Scientist: The target is a chitin-binding type-2 domain-containing protein from Archangium, possibly just one domain of it, and the binder is a nanobody.

Target sequence: MPSALSRLLCAGVLVSLGGPGCVRSDDCDYRYRCVGGSQYEWCNVGSDFEIHRTLLECKAPNSACIQEDEDSVQCVLAPATVCDASFVDRCEGTWRVYCNERLGWVQAVDCVTLGRTGCLVDAALGKAVCD

Starting nanobody: QVKLQESGGGLVQPGGSLRLSCASSVPVFTLPFMGWYRQAPGKQRELVAGIDSDRKTYYADSVKGRFTISRDDAKNTVFLQMNSLTTEDTAVYYCNADDITPVGAKVYWGQGTQVTVSS

Computed backbone of the complex, before any changes:
């Protein structure tokens, strides 16, 4: 019979009890998780083999955090913009603003950061690409 | 997308050795962390050994001195050499990697390879 107290204490409340089936704050049950609109937490095991939690920030223009799966996060264009059939890729300077079709959200990437010179719209594909 | 492929698992007697391999579809030196986890029946998955992009290595206390993680950049492969195996080392061993990009942090897992230590 599962204890109602154990399940209640584990429902997002940090406690030191550590009962079976609980997610304790000192465990890495996740690797990365969104914890605010623009923030995510990295849970890692340091060289001392102790659990460390580091708060990280999604950087503008991709300043909205979404949870992709149990362990992975994505930083997407803020305000968060869903890809629909009407979305058209664009270049903003050297930045490629595009629909990440696998994710279903709009992201921006600076082509210079990827080692390219700039962004252009490929009229044949209807997409923004790094040159 | 990082793809990880484990190999080298199998059946071995106590005191024996095995070498696990994890091949990566991308250059392993670009990945901030790669590691081996294991999960025995009825237990939670636990970190066994890890190696970062600077080749710094990490080991669980239960395997220190017996297991060695290493990285071969030319083969895009991370290895786990397991010596002096005991029945308590029986588990499914998973390769794991982090990939950090300007747009997020993503964790990849291999399919797992079974290691069974029994006489």
């Amino acid at each position: 019979m599962p204890s109602a107290l154990s399940r209640l204490l584990c429902a997002g409340v940090l406690v030191s009890l550590g009962g079976p089936g609980c997610v304790r704050s000192d465990d890495c049950d996740y690797r990365y998780r969104c914890v605010g609109g623009s923030q995510y937490e990295w849970c890692n095991v340091g060289s001392d083999f102790e659990i460390h939690r580091t708060l990280l920030e999604c950087k503008a223009p991709n300043s909205a955090c979404i949870q992709e799966d149990e362990d992975s996060v994505q930083c997407v264009l803020a305000p968060a913009t869903v890809c629909d059939a009407s979305f058209v890729d664009r270049c903003e300077g050297t930045w490629r603003v595009y629909c990440n079709e696998r994710l279903g959200w709009v992201q921006a990437v600076d082509c210079v950061t990827l080692g390219r010179t700039g962004c252009l719209v490929d009229a044949a594909l209807g997409k923004a690409v790094c040159d | 997308q990082v793809k990880l492929q484990e190999s080298g698992g199998g059946l071995v007697q106590p005191g024996g050795s095995l070498r696990l391999s994890c091949a990566s579809s991308v250059p392993v030196f670009t990945l901030p962390f790669m590691g081996w986890y294991r999960q025995a029946p009825g237990k939670q998955r636990e970190l066994v050994a890890g190696i970062d992009s600077d080749r710094k290595t990490y080991y669980a206390d239960s395997v220190k001195g017996r297991f060695t993680i290493s990285r071969d950049d030319a083969k895009n492969t991370v290895f786990l050499q397991m010596n002096s195996l005991t029945t308590e080392d029986t588990a499914v061993y998973y390769c794991n990697a982090d990939d950090i990009t300007p747009v997020g942090a993503k964790v990849y897992w291999g399919q797992g390879t079974q290691v069974t230590v029994s006489s």

Where does the nanobody sit?

Colleague: On a surface of strands and adjoining loops. Its CDR3 lies against the target's Arg31 and Tyr32 and pairs with the backbone at Val73 and Cys75, while its framework and CDR2 cover the target's Val45, Gly46, Ser47 and Phe49. Numbering is sequential along each chain, not an antibody scheme. All structures and binding effects here are computed from a model's assessment of the interface, not measured.

Scientist: Each mutation goes into the template, the best nanobody so far. How would you characterise Val103Trp, in CDR3?

Colleague: Predicted binding is about unchanged, so the template stays. Valine makes a backbone hydrogen bond with the target's Cys75 and rests against its Gln107. The tryptophan design has no reliable pose, so its contacts are unknown.

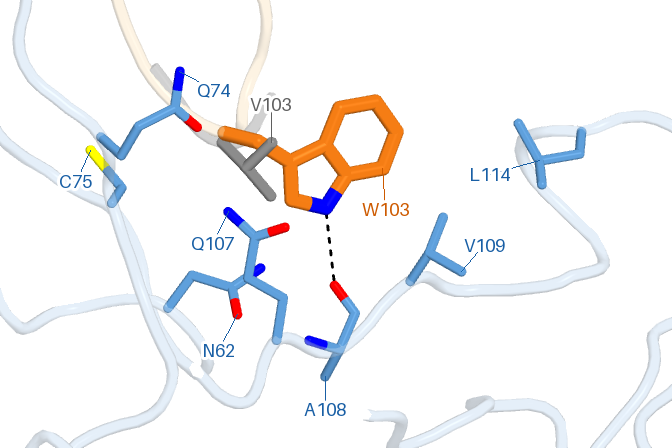
Val103Trp near the target's Cys75 and Gln107, with the old side chain gray, the new one orange and target residues blue. In every panel, a dashed line is a polar contact in that particular model; the text counts only contacts that most of the models share.

Scientist: Is binding preserved, improved or reduced by Tyr58Trp, in CDR2?

Colleague: Roughly preserved, in the prediction, and the mutation is not kept. Tyrosine lies over the target's Gly46, Ser47 and Phe49. This design also cannot be placed with confidence, leaving the larger ring's fit uncertain.

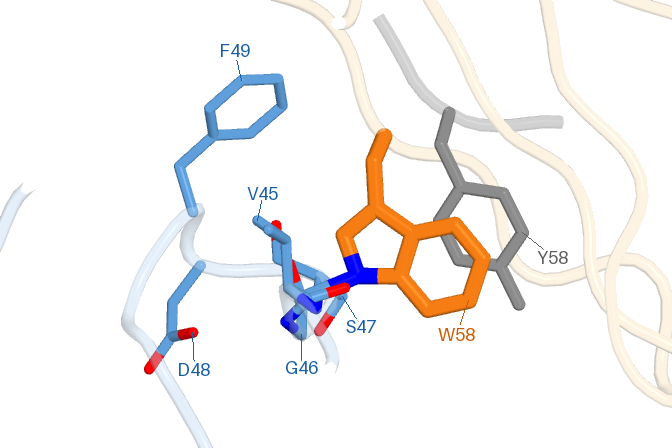
Tyr58Trp beside the target's Gly46, Ser47 and Phe49.

Scientist: Is the Val107Ile design, in CDR3, a stronger binder than the template?

Colleague: No, it is predicted to be equivalent, so valine stays. Both residues touch the target's Arg31, Tyr32 and Asp71 and make a backbone hydrogen bond to its Ser72. The binder's Ile100 gains contact with the target's Tyr32, but extra hydrocarbon beside charged neighbours seems to offer little.

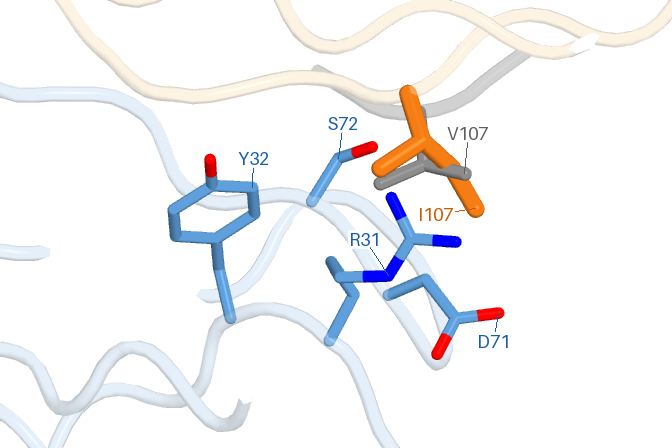
Val107Ile among the target's Arg31, Tyr32, Asp71 and Ser72.

Scientist: Does Val107Thr disrupt association with the target?

Colleague: No, predicted association is greatly promoted, and this becomes the template. Threonine is valine's size but carries a hydroxyl, which plausibly suits these charged surroundings. It hydrogen-bonds to the target's Arg31, its backbone bond moves from Ser72 to Asp71, and it leaves Tyr32. Elsewhere, the binder's Phe33 and Asp98 engage the target's Trp42, while the binder's Lys106 loses a salt bridge to the target's Glu68. The gain may therefore reflect a wider resettling of the interface.

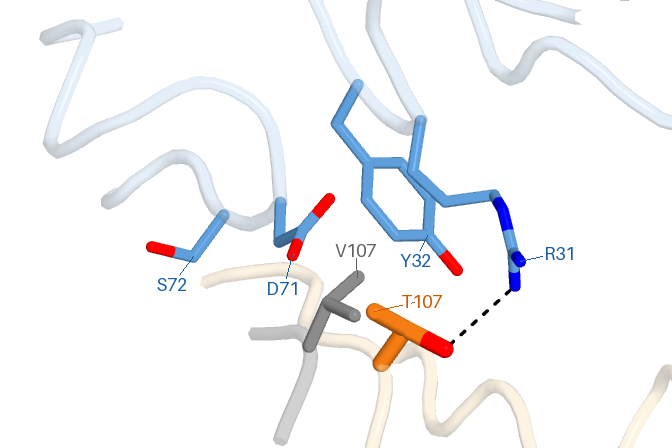
Val107Thr with the target's Arg31, Tyr32, Asp71 and Ser72.

Scientist: What should Asp98Phe, in CDR3, do to complex formation?

Colleague: It is predicted to disfavour it strongly, and is dropped. Aspartate forms a salt bridge with the target's Arg31 and hydrogen bonds with its Tyr32 and Trp42. No dependable pose emerges for the variant, but a phenyl ring can supply neither kind of bond.

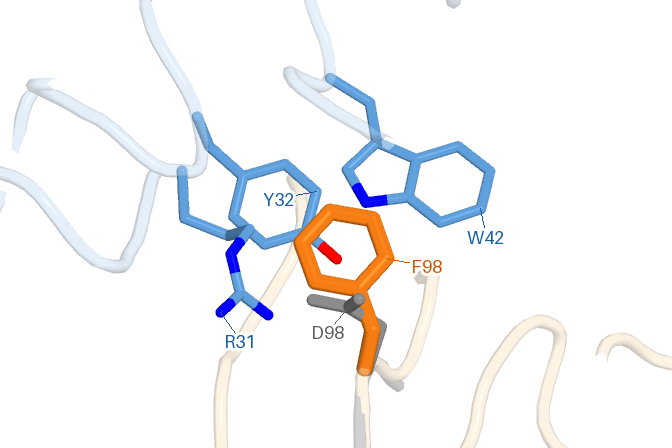
Asp98Phe laid onto the earlier design's pose, near the target's Arg31, Tyr32 and Trp42.

Scientist: Does Ile100Leu, further along CDR3, compromise binding?

Colleague: Yes, severely in the prediction, so isoleucine stays. It nestles against the target's Tyr32, Trp42 and Leu56, a hydrophobic patch. Leucine is equally greasy but branches further from the backbone. Shape may therefore matter, though the variant's placement is too uncertain to tell.

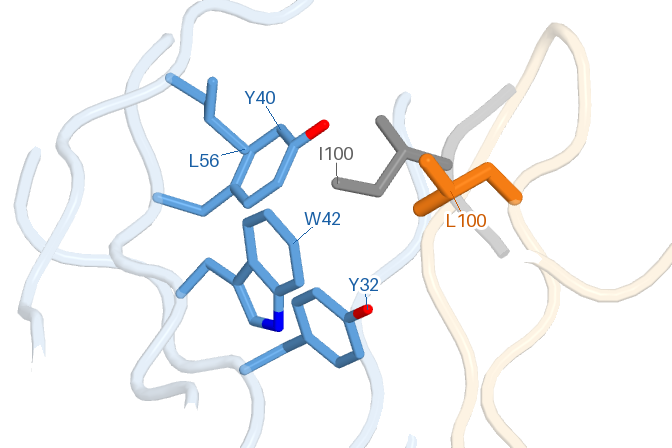
Ile100Leu by the target's Tyr32, Tyr40, Trp42 and Leu56.

Scientist: How would you describe the effect of Asp98Lys?

Colleague: Heavily impaired binding is predicted, and the template stands. There is no trustworthy pose, but lysine would bring a positive charge to where aspartate pairs with the target's Arg31, probably turning attraction into repulsion.

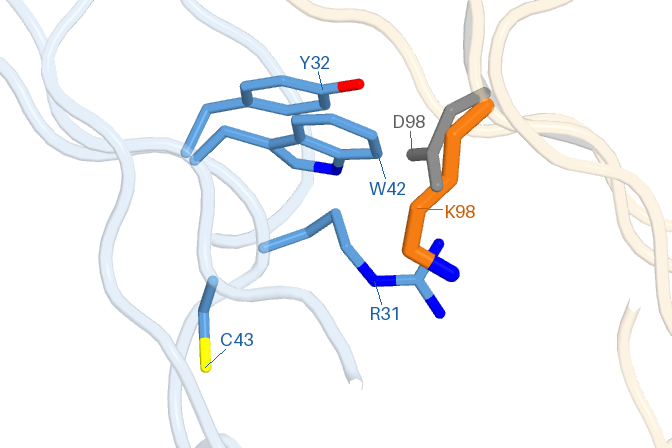
Asp98Lys overlaid on the earlier design's pose, with the target's Arg31, Tyr32 and Trp42.

Scientist: Does binding hold, rise or fall with Pro102Leu, in CDR3?

Colleague: Predicted binding falls sharply, so proline remains. It only grazes the target's Cys75, and the variant has no settled pose, so contacts do not explain the loss. Proline restricts the backbone and may hold the loop in shape for pairing with the target's strand.

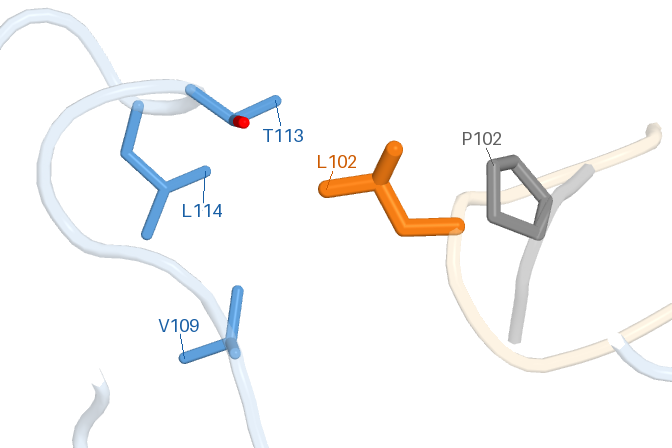
Pro102Leu near the target's Val109, Thr113 and Leu114.

Scientist: Does Asn96Gln, at the base of CDR3, give a stronger binder?

Colleague: Yes, stronger by prediction, and it joins Thr107 in the template. Asparagine hydrogen-bonds to the target's Arg31, whereas glutamine, the same amide on a longer chain, only brushes it. The contacts do not account for the gain, but that bond appears dispensable.

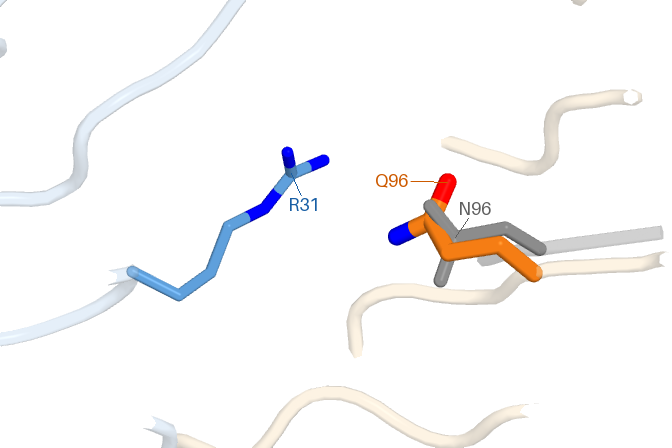
Asn96Gln beside the target's Arg31.

Scientist: Does Ala105Tyr, in CDR3, interfere with association?

Colleague: Yes, predicted association is badly disrupted, and alanine is retained. Its methyl group sits against the target's Tyr32 and Tyr40 while its backbone bonds to Val73. The tyrosine design cannot be positioned reliably. A large ring probably lacks room where the chains run so close.

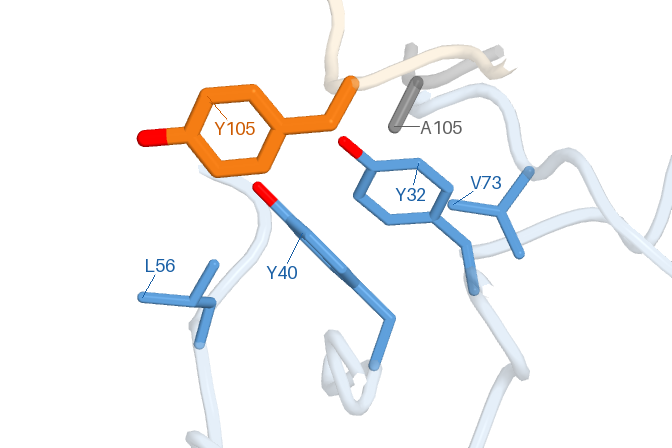
Ala105Tyr among the target's Tyr32, Tyr40, Leu56 and Val73.

Scientist: What do you expect for the complex with Lys106Leu, next door?

Colleague: Its formation is predicted to be strongly disfavoured, so lysine stays. Both residues touch the target's Ser72, and leucine even adds a backbone hydrogen bond to its Tyr32. The salt bridge to Glu68 is already absent from the template, so the contacts leave this unexplained. A hydrophobic side chain may simply suit this polar spot poorly.

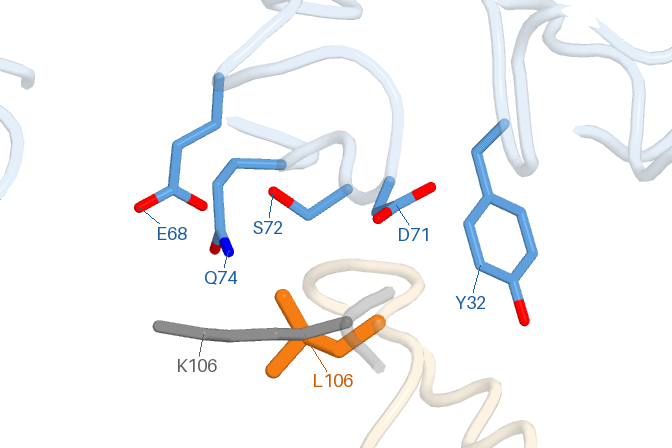
Lys106Leu near the target's Tyr32, Glu68 and Ser72.

Scientist: Does Asp99Leu, also in CDR3, cost any binding?

Colleague: No, it about matches the template in the prediction, and is not adopted. Either residue makes only glancing contact with the target's Tyr32, which may be why trading a charge for hydrocarbon matters so little.

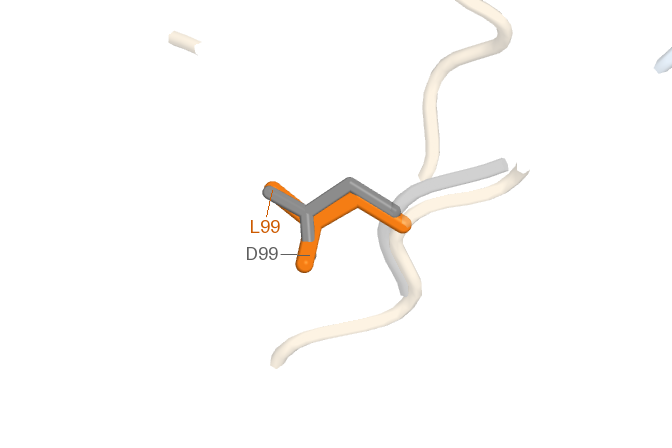
Asp99Leu, with no target residue close enough to be drawn.

Scientist: How would you characterise Asp98Glu?

Colleague: Predicted binding is greatly impaired, and aspartate stays. Glutamate keeps the charge, the hydrogen bond to the target's Tyr32 and contact with its Trp42, but loses the Arg31 salt bridge and the Trp42 hydrogen bond. The pose shifts, parting the binder's Phe33 from Trp42 and breaking the bond from the binder's Tyr37 to Arg31. One extra methylene seems enough to misalign the network.

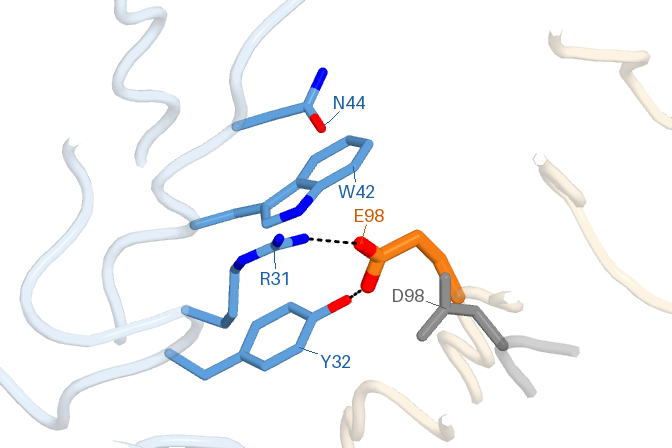
Asp98Glu with the target's Arg31, Tyr32, Trp42 and Asn44.

Scientist: Is binding maintained, improved or reduced by Asp98Arg?

Colleague: Much reduced, in the prediction, so the template is unchanged. No credible pose is found. Arginine is long and positive, and presumably cannot replace aspartate's close fit among the target's Arg31, Tyr32 and Trp42.

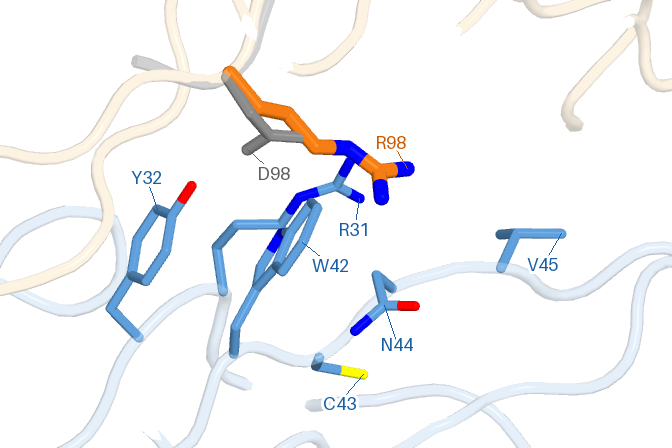
Asp98Arg superimposed on the earlier design's pose, near the target's Arg31, Tyr32 and Trp42.

Scientist: On the current template, does Tyr58Trp make a stronger binder?

Colleague: No, it is predicted to be weaker, and tyrosine is kept. Tryptophan covers the same target residues, Gly46, Ser47 and Phe49, so the contacts do not explain the drop. Neutral on the starting nanobody and unfavourable here, the larger ring helps in neither setting.

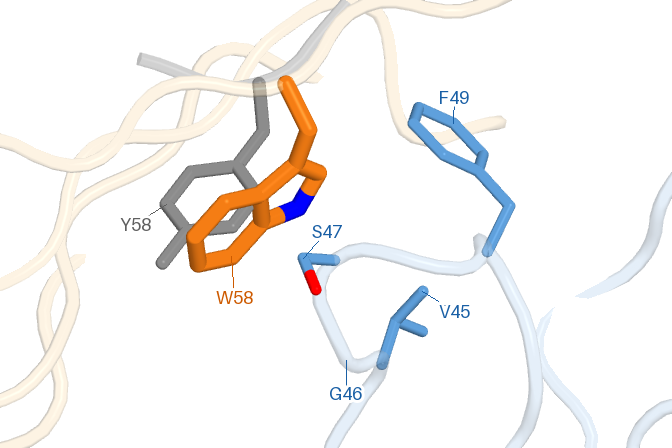
Tyr58Trp against the target's Val45, Gly46, Ser47 and Phe49.

Scientist: Does Thr107Arg disrupt association?

Colleague: No, association is predicted to be promoted, and the mutation is kept. In the template, threonine now just touches the target's Arg31 and makes the backbone bond with its Asp71. Arginine preserves both and adds a salt bridge to Asp71, which apparently outweighs the like charge of Arg31 nearby. The binder's Phe33 also gains contact with the target's Asn44.

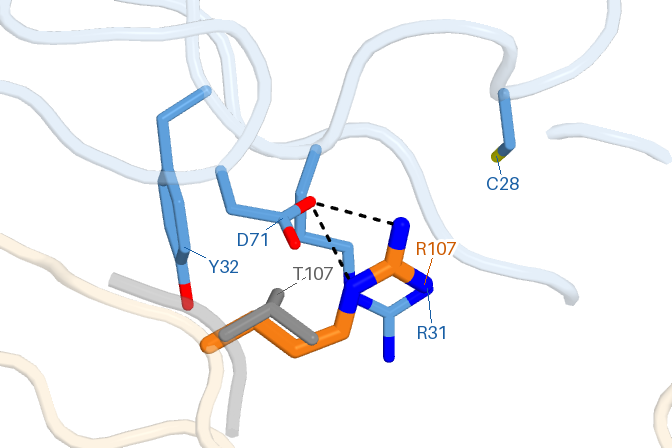
Thr107Arg near the target's Arg31, Tyr32 and Asp71.

Scientist: Which design is best overall?

Colleague: The one carrying Asn96Gln + Val107Arg, reached by way of threonine at 107. Its modelled interface is confident, and it is predicted to bind far better than the starting nanobody.

Final sequence: QVKLQESGGGLVQPGGSLRLSCASSVPVFTLPFMGWYRQAPGKQRELVAGIDSDRKTYYADSVKGRFTISRDDAKNTVFLQMNSLTTEDTAVYYCQADDITPVGAKRYWGQGTQVTVSS

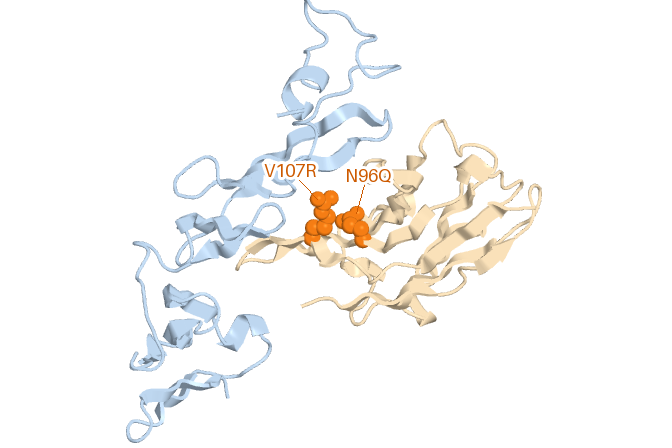
The final complex, target in pale blue and binder in pale orange, with side chains that differ from the start as orange spheres.

Scientist: So what does this target want from a binder?

Colleague: The predictions favour a closely fitted CDR3. At its centre is a short acid, Asp98, linking the target's Arg31, Tyr32 and Trp42. They also favour isoleucine at binder position 100 on the hydrophobic patch, a small alanine at 105, and a polar residue at 107, best of all an arginine that reaches the target's Asp71. Glutamine at 96, proline at 102 and lysine at 106 are preferred for less clear reasons.

Backbone bonds from binder positions 103, 105 and 107 fasten the loop to the target's Cys75, Val73 and Asp71. Around it, the binder's Phe33 meets the target's Trp42, its Tyr37 bonds to Arg31, and its Leu47, Tyr58 and Ala60 cover Phe49, though of these only Tyr58 is varied.

The predictions argue against lengthening Asp98 or removing its negative charge, adding bulk at 58 or 105, and putting leucine at 100, 102 or 106. Even conservative swaps can be costly at the centre of this interface, while peripheral position 99 appears tolerant.